# Mutating a minibinder against ribosome-recycling factor

Target, ribosome-recycling factor from Acetivibrio thermocellus: MDEYKNIEEKMKKTVSVLKDELNTVRAGRANAAILDRITVDYYGVPTPINQLGTISVPEPRVIVIQPWDAQILKEIEKEIQKSDIGINPNNDGKVIRLVFPPLTEERRKELTKLAKKYGEDAKVAIRSIRRDGIEKKKAMKKNGEITEDDLKSAEKDIQNLTDKYIAEIDKLIEIKEKEILEV

Starting binder, 90 residues: NAELLRMVRHARQMVRMIDDRRTARRLMAHLNEIEREIRAGAASTRRERRNFRGHLQTLAPVASQLLQRQIRRNPGQGGKNRAIRALINQ

Folding the sequences together gives this model.
């Protein structure tokens, strides 16, 4: 019965979309990956910052860049300033520090509300998939294609899938809300 | 420090093949400074050696990329280009 596999694939896709949406909810935590798309001209070659030195996150809102070659500090600073990351680098002659501002209480509320909205939309989609699956099985029973016992078993199986993916959605939202509170 | 000095030697071989005299001089001067520091004992700790390794692992690919661009711009220098490809593949 490929139909249960098809239902689960739709539910998995719904959760995958939620994960992508939650990744767009920026919690303000320092993440070295924000630097991955910035290159610096090093001897005429565009070179990623992570190849020019060590990138560390010593504190939740702080990124430190320590280049192998101290002579490139000003160029790294300049490229970060030109980028769209929105953080003004602090160059002390040895390292570059990026300090992310703390979230305001208003911003925390906005991000929490947005995350909850994405979660509820995903749950609505899961319940719609459940409804369509159950309605199809009820029509099959009415047409004589399956028995009453087959229908009861199918309803239970579809509900078990629904509960599984609702729980997954709840877990994802809880993790994101915790991330927002820790920043 | 034999590994670090091998890395320096390999990078020097590549830099000597760079046609752009200004860039080659700057890179060679940089490699000379790195070698002097290694020989003077500045690569004694694990952290110090990691820093020099990281530095050389940045400079060598830069030299390699410059040479690959040079080969594309100068296809008629077959003998030199074969020597360059051999160095890059080491």

The site centers on target Tyr42, Tyr43, Val45 and Trp68, with polar Gln51 and Asp69 alongside. The binder meets it with helix 2 (including positions 26, 27 and 30) and helix 3 (including positions 51 to 69). All structures and outcomes here are computed predictions, untested by experiment.

Each variant is built on and compared with the reference, the best design so far. Mutations are always in the binder.

## 1. H55L + T58Y

Q: His55 lies against target Trp68 and Asp69. Thr58 touches target Tyr42 and Leu52 and hydrogen-bonds to the backbone of target Gln51. What follows from replacing both?

A: Predicted affinity is much lower, and no reliable binding pose emerges. Tyrosine may be too large for the threonine's place, though either mutation could be responsible.

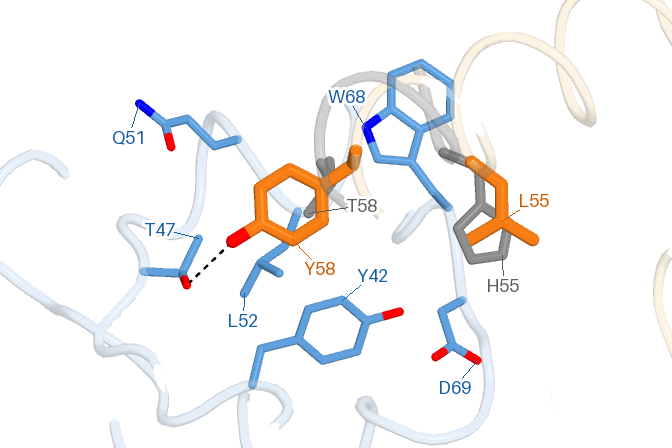
H55L + T58Y near target Tyr42, Gln51, Trp68 and Asp69, with old side chains gray, new ones orange and target residues blue. Only one of the repeated predictions is pictured each time, with dashes for its possible hydrogen bonds; only those that persist from model to model count as bonds in the text.

## 2. R26V + L59F

Q: Arg26 rests on target Tyr43, and Leu59 contacts target Tyr42 and Tyr43. How do valine and phenylalanine compare?

A: They are predicted to destabilize the complex greatly, leaving the binder's placement uncertain. Valine may lack the reach, or phenylalanine may crowd the tyrosines.

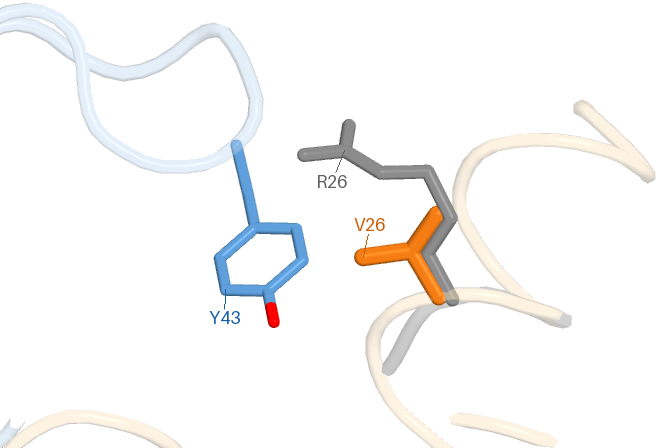
R26V beside target Tyr43, with the variant laid onto the earlier design's pose.

## 3. L27P + H30T

Q: Leu27 touches target Tyr43, while His30 hydrogen-bonds to that tyrosine and meets target Asp69. What does this helix 2 pair do?

A: Predicted affinity falls sharply, with no dependable pose. Proline lacks a backbone amide hydrogen and may strain the helix, but its effect is not isolated.

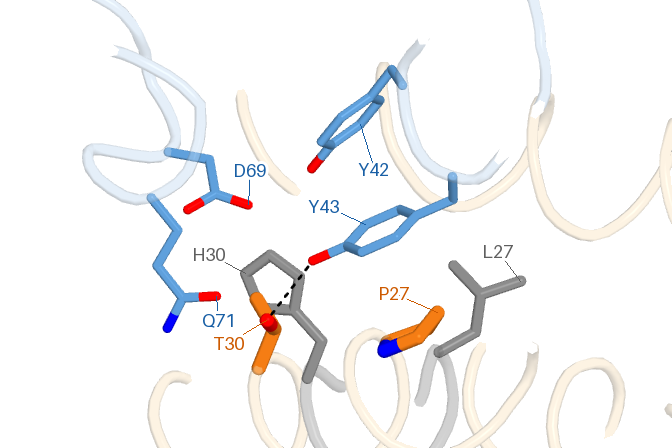
L27P + H30T near target Tyr42, Tyr43 and Asp69.

## 4. G54R + Q65K

Q: Gly54 grazes target Trp68, and Gln65 sits against target Val45. What if both become positively charged?

A: The variant is predicted to destabilize the complex severely and cannot be placed with confidence. Bulk at 54 or charge beside these nonpolar side chains could be the cause.

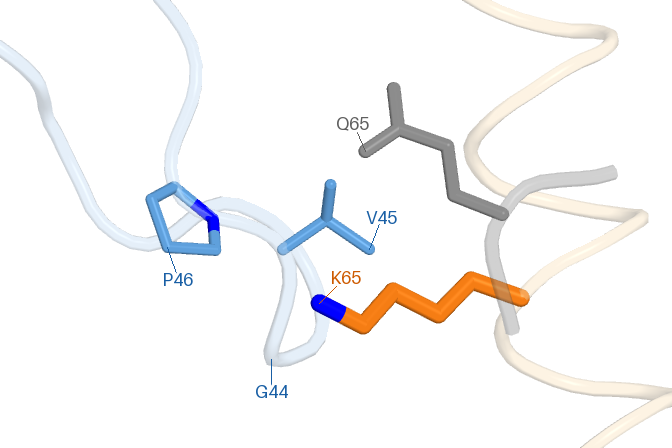
Q65K near target Gly44, Val45 and Pro46.

## 5. P61W + V62I

Q: Pro61 makes no lasting target contact, and Val62 touches target Val45. What do larger side chains do here?

A: Predicted affinity is much higher, and this variant becomes the reference. Trp61 covers target Val45, Thr47 and Gln51, while Ile62 reaches target Tyr42, Tyr43 and Val45. Binder His55 also gains a hydrogen bond to target Tyr42. The pair probably buries more nonpolar surface, and removing proline may steady helix 3, but neither mutation can be credited alone.

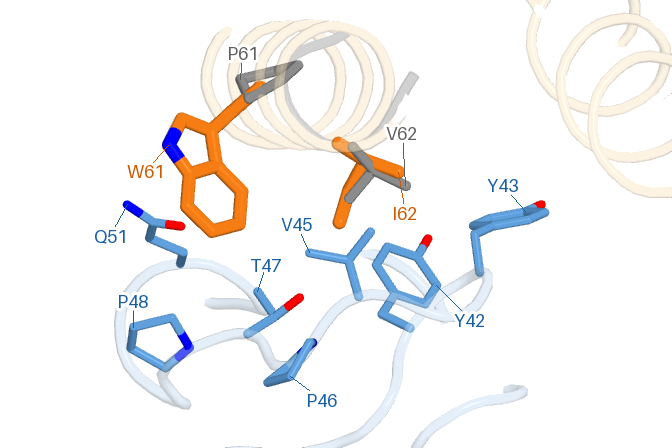
P61W + V62I near target Tyr42, Tyr43, Val45, Thr47 and Gln51.

## 6. H30Y + R69Y

Q: His30 hydrogen-bonds to target Tyr43 and touches target Asp69, and binder Arg69 hydrogen-bonds to the backbone of target Gly44. How do two tyrosines fare?

A: Predicted affinity is about the same, so the reference stays. Tyr30 keeps only the Asp69 contact, Tyr69 has no steady partner, and binder Thr58 loses a hydrogen bond to target Trp68. These hydrogen bonds appear dispensable in this setting.

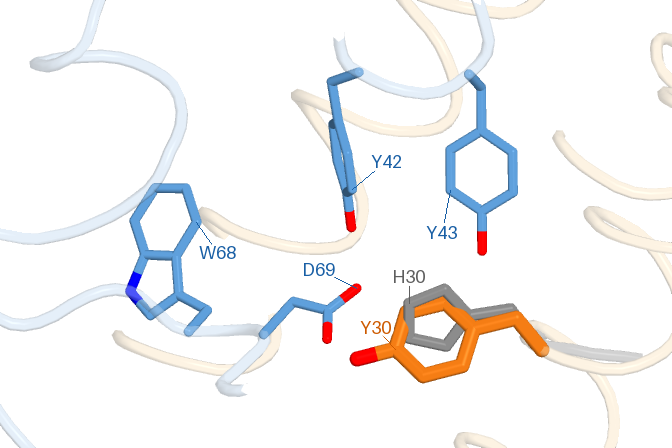
H30Y near target Tyr43, Trp68 and Asp69.

## 7. N51Q + Q65Y

Q: Binder Asn51 leans on target Trp68, and Gln65 on target Val45. What comes of enlarging both?

A: Predicted stability is essentially unchanged, and neither mutation is kept. Binder Gln51 still meets Trp68, Tyr65 spans target Val45 and Pro46, and the backbone of binder Gly54 gains a hydrogen bond to Trp68. Extra contacts need not improve a design.

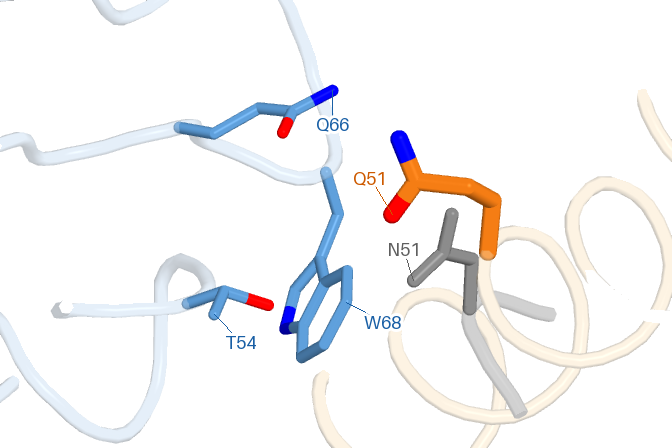
N51Q near target Thr54, Gln66 and Trp68.

## 8. R26E + L27S

Q: Arg26 and Leu27 both press against target Tyr43. What happens with an acid and a small polar residue?

A: The pair is predicted to destabilize the complex strongly. Both new side chains only brush Tyr43, suggesting that its ring benefits from the cover that arginine and leucine give.

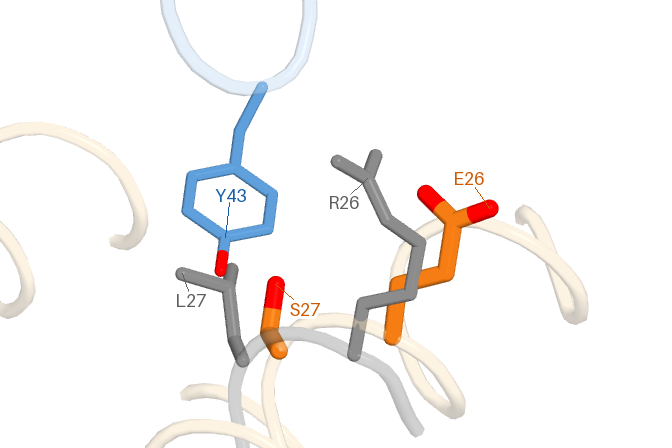
R26E + L27S beside target Tyr43.

## 9. H30M + T58Y

Q: His30 engages target Tyr43 and Asp69. Thr58 now touches target Tyr42 and Gln51, hydrogen-bonding to the latter's backbone and to target Trp68. How do methionine and tyrosine perform?

A: Predicted affinity is far lower, and no trustworthy pose results. Variant 1 shares both T58Y and this outcome, which suggests limited room at 58 without proving it.

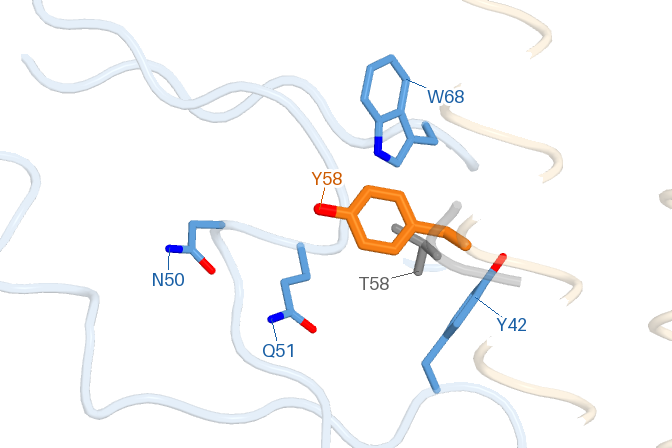
T58Y near target Tyr42, Gln51 and Trp68.

## 10. H30L + W61A

Q: His30 contacts target Tyr43 and Asp69, and Trp61 lies across target Val45, Thr47 and Gln51. What if both rings are removed?

A: A large drop in affinity is predicted. Ala61 has no steady contact, and Leu30 only skims target Tyr42, Tyr43 and Asp69. Binder His55 loses its bond to Tyr42, and binder Leu59 leaves Tyr43. Losing tryptophan's broad surface probably contributes.

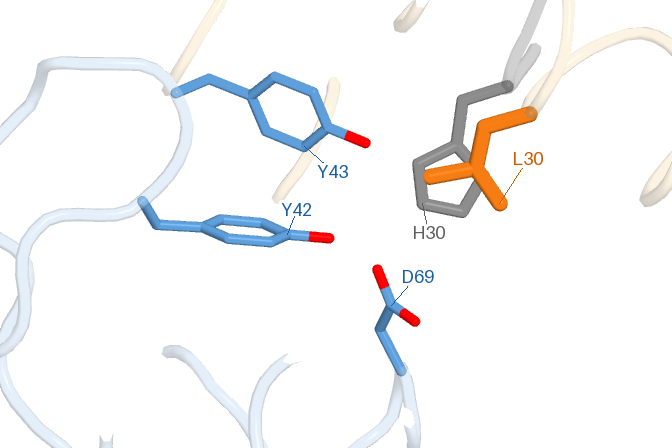
H30L near target Tyr42, Tyr43 and Asp69.

## 11. H30F + G54L

Q: His30 meets target Tyr43 and Asp69, while Gly54 lightly touches target Trp68. Do hydrophobic replacements suit these places?

A: They are predicted to destabilize the complex greatly. Phe30 contacts Trp68 and Asp69, and Leu54 finds no steady partner. Binder Thr23 gains contact with Tyr43, and binder Arg26 forms a salt bridge with Asp69 and a hydrogen bond to target Gln71. However, binder Asn51 leaves Trp68, and binder His55 loses target Tyr42 and Asp69. The helix 3 losses seem to outweigh the helix 2 gains.

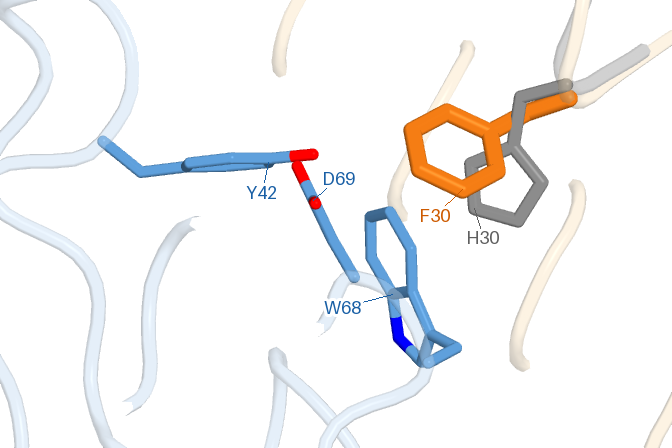
H30F near target Tyr42, Trp68 and Asp69, with the old binder laid onto the new pose.

## 12. R12Q + N51D

Q: Arg12, in helix 1, has no steady target contact, and Asn51 rests on target Trp68. What does shifting the charge toward negative do?

A: The variant is predicted to stabilize the complex and becomes the reference. Asp51 still touches Trp68, and Gln12 stays out of contact. Binder Thr58 loses its bond to Trp68, and binder Trp61 leaves target Gln51. The contacts do not explain the gain, which could come from either mutation.

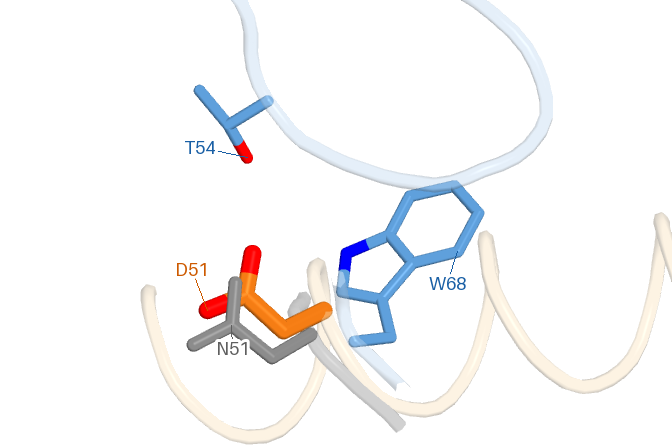
N51D near target Thr54 and Trp68.

## 13. D51G + L59I

Q: Asp51 contacts target Trp68, and Leu59 meets target Tyr42 and Tyr43. What results from removing one side chain and reshaping the other?

A: Predicted affinity is lower. Gly51 hardly reaches Trp68 and Ile59 has no steady contact, although binder Trp61 regains target Gln51. Isoleucine branches closer to the backbone than leucine, so shape may matter at 59.

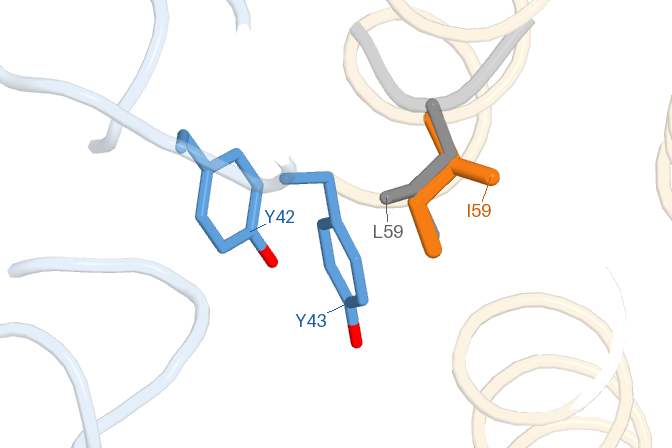
L59I near target Tyr42 and Tyr43.

## 14. G54F + L59A

Q: Gly54 brushes target Trp68, and Leu59 sits against target Tyr42 and Tyr43. What if bulk moves from 59 to 54?

A: Predicted affinity is much lower. Phe54 reaches target Asn50, while Ala59 only grazes Trp68. Binder His30 loses its bond to Tyr43, and binder His55 loses target Tyr42 and Asp69. Leu59 probably helps seat the binder on the tyrosines, though Phe54 could also displace it.

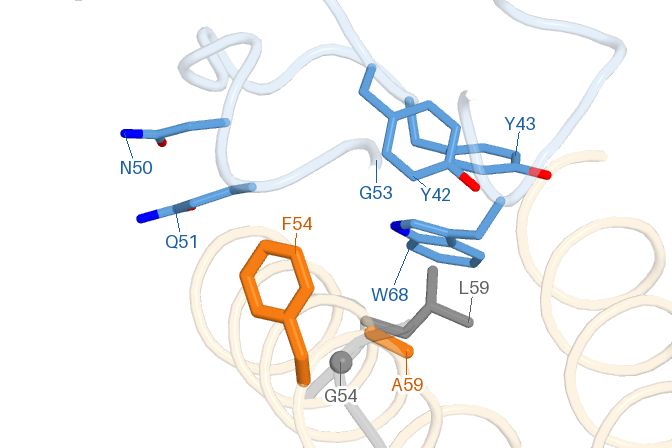
G54F + L59A near target Tyr42, Tyr43, Asn50 and Trp68.

## 15. H30F + D51A

Q: His30 engages target Tyr43 and Asp69, and Asp51 touches target Trp68. How does a nonpolar pair compare?

A: It is predicted to destabilize the complex severely. Phe30 meets Trp68 and Asp69, Ala51 has no lasting contact, and binder Leu59 leaves target Tyr42. As in variant 11, phenylalanine's reach toward Trp68 may unsettle helix 3.

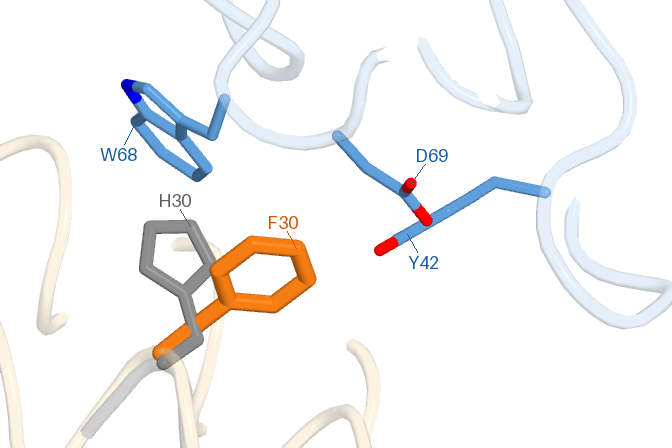
H30F beside target Tyr42, Trp68 and Asp69, with the old binder superimposed on the new pose.

## 16. L27P + H55N

Q: Leu27 touches target Tyr43. His55 hydrogen-bonds to target Tyr42 and lies against target Trp68 and Asp69. What do proline and asparagine do?

A: Affinity is predicted to be lower. Pro27 still touches Tyr43, but Asn55 retains only Trp68. The lost histidine contacts, helix strain from proline, or both may account for this.

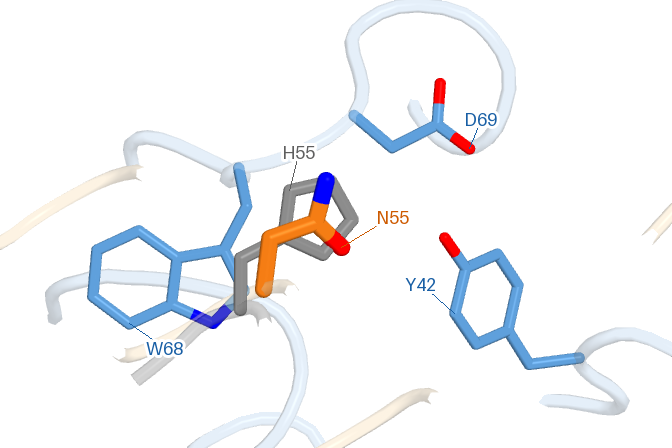
H55N near target Tyr42, Trp68 and Asp69.

## 17. L27N + Q65R

Q: Leu27 rests on target Tyr43, and Gln65 on target Val45. What is the effect of an amide and a positive charge?

A: Predicted affinity is far lower. Both new residues keep the same partners, so the contacts offer no explanation. Burying more polar groups against nonpolar surface is one possible cost.

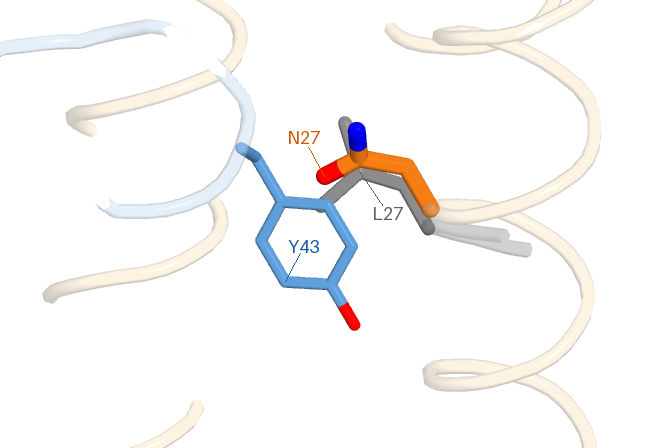
L27N beside target Tyr43.

## The resulting design

The best design is variant 12, which carries R12Q + N51D + P61W + V62I. Its interface is confidently modelled, and its predicted affinity is much higher than the starting binder's.

Final sequence: NAELLRMVRHAQQMVRMIDDRRTARRLMAHLNEIEREIRAGAASTRRERRDFRGHLQTLAWIASQLLQRQIRRNPGQGGKNRAIRALINQ

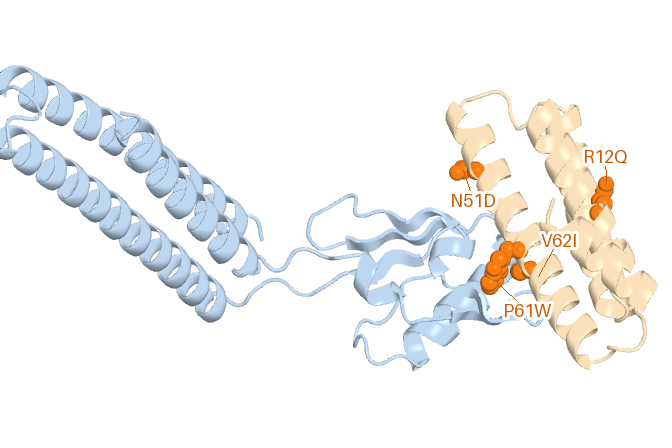
The whole final complex, with the target pale blue, the binder pale orange and side chains that differ from the start as orange spheres.

## What this target wants

The predictions favor nonpolar cover over target Tyr42, Tyr43 and Val45. On the binder, that means a broad aromatic Trp61 paired with aliphatic Ile62, leucines at 27, 59 and 66, and the long side chain of Arg26. They also favor compact polar residues nearby: His55 bonding to target Tyr42, Thr58 bonding to the backbone of target Gln51, and Asp51 against target Trp68. Binder positions 30 and 65 keep histidine and glutamine, though each tolerates tyrosine.

Because mutations come in pairs, individual warnings remain inferences. In the binder, the predictions disfavor bulk at 54 or 58, reshaping Leu59, shrinking 51 or 61, proline or polar residues at 27, nonpolar replacements at 30, and positive charge at 65.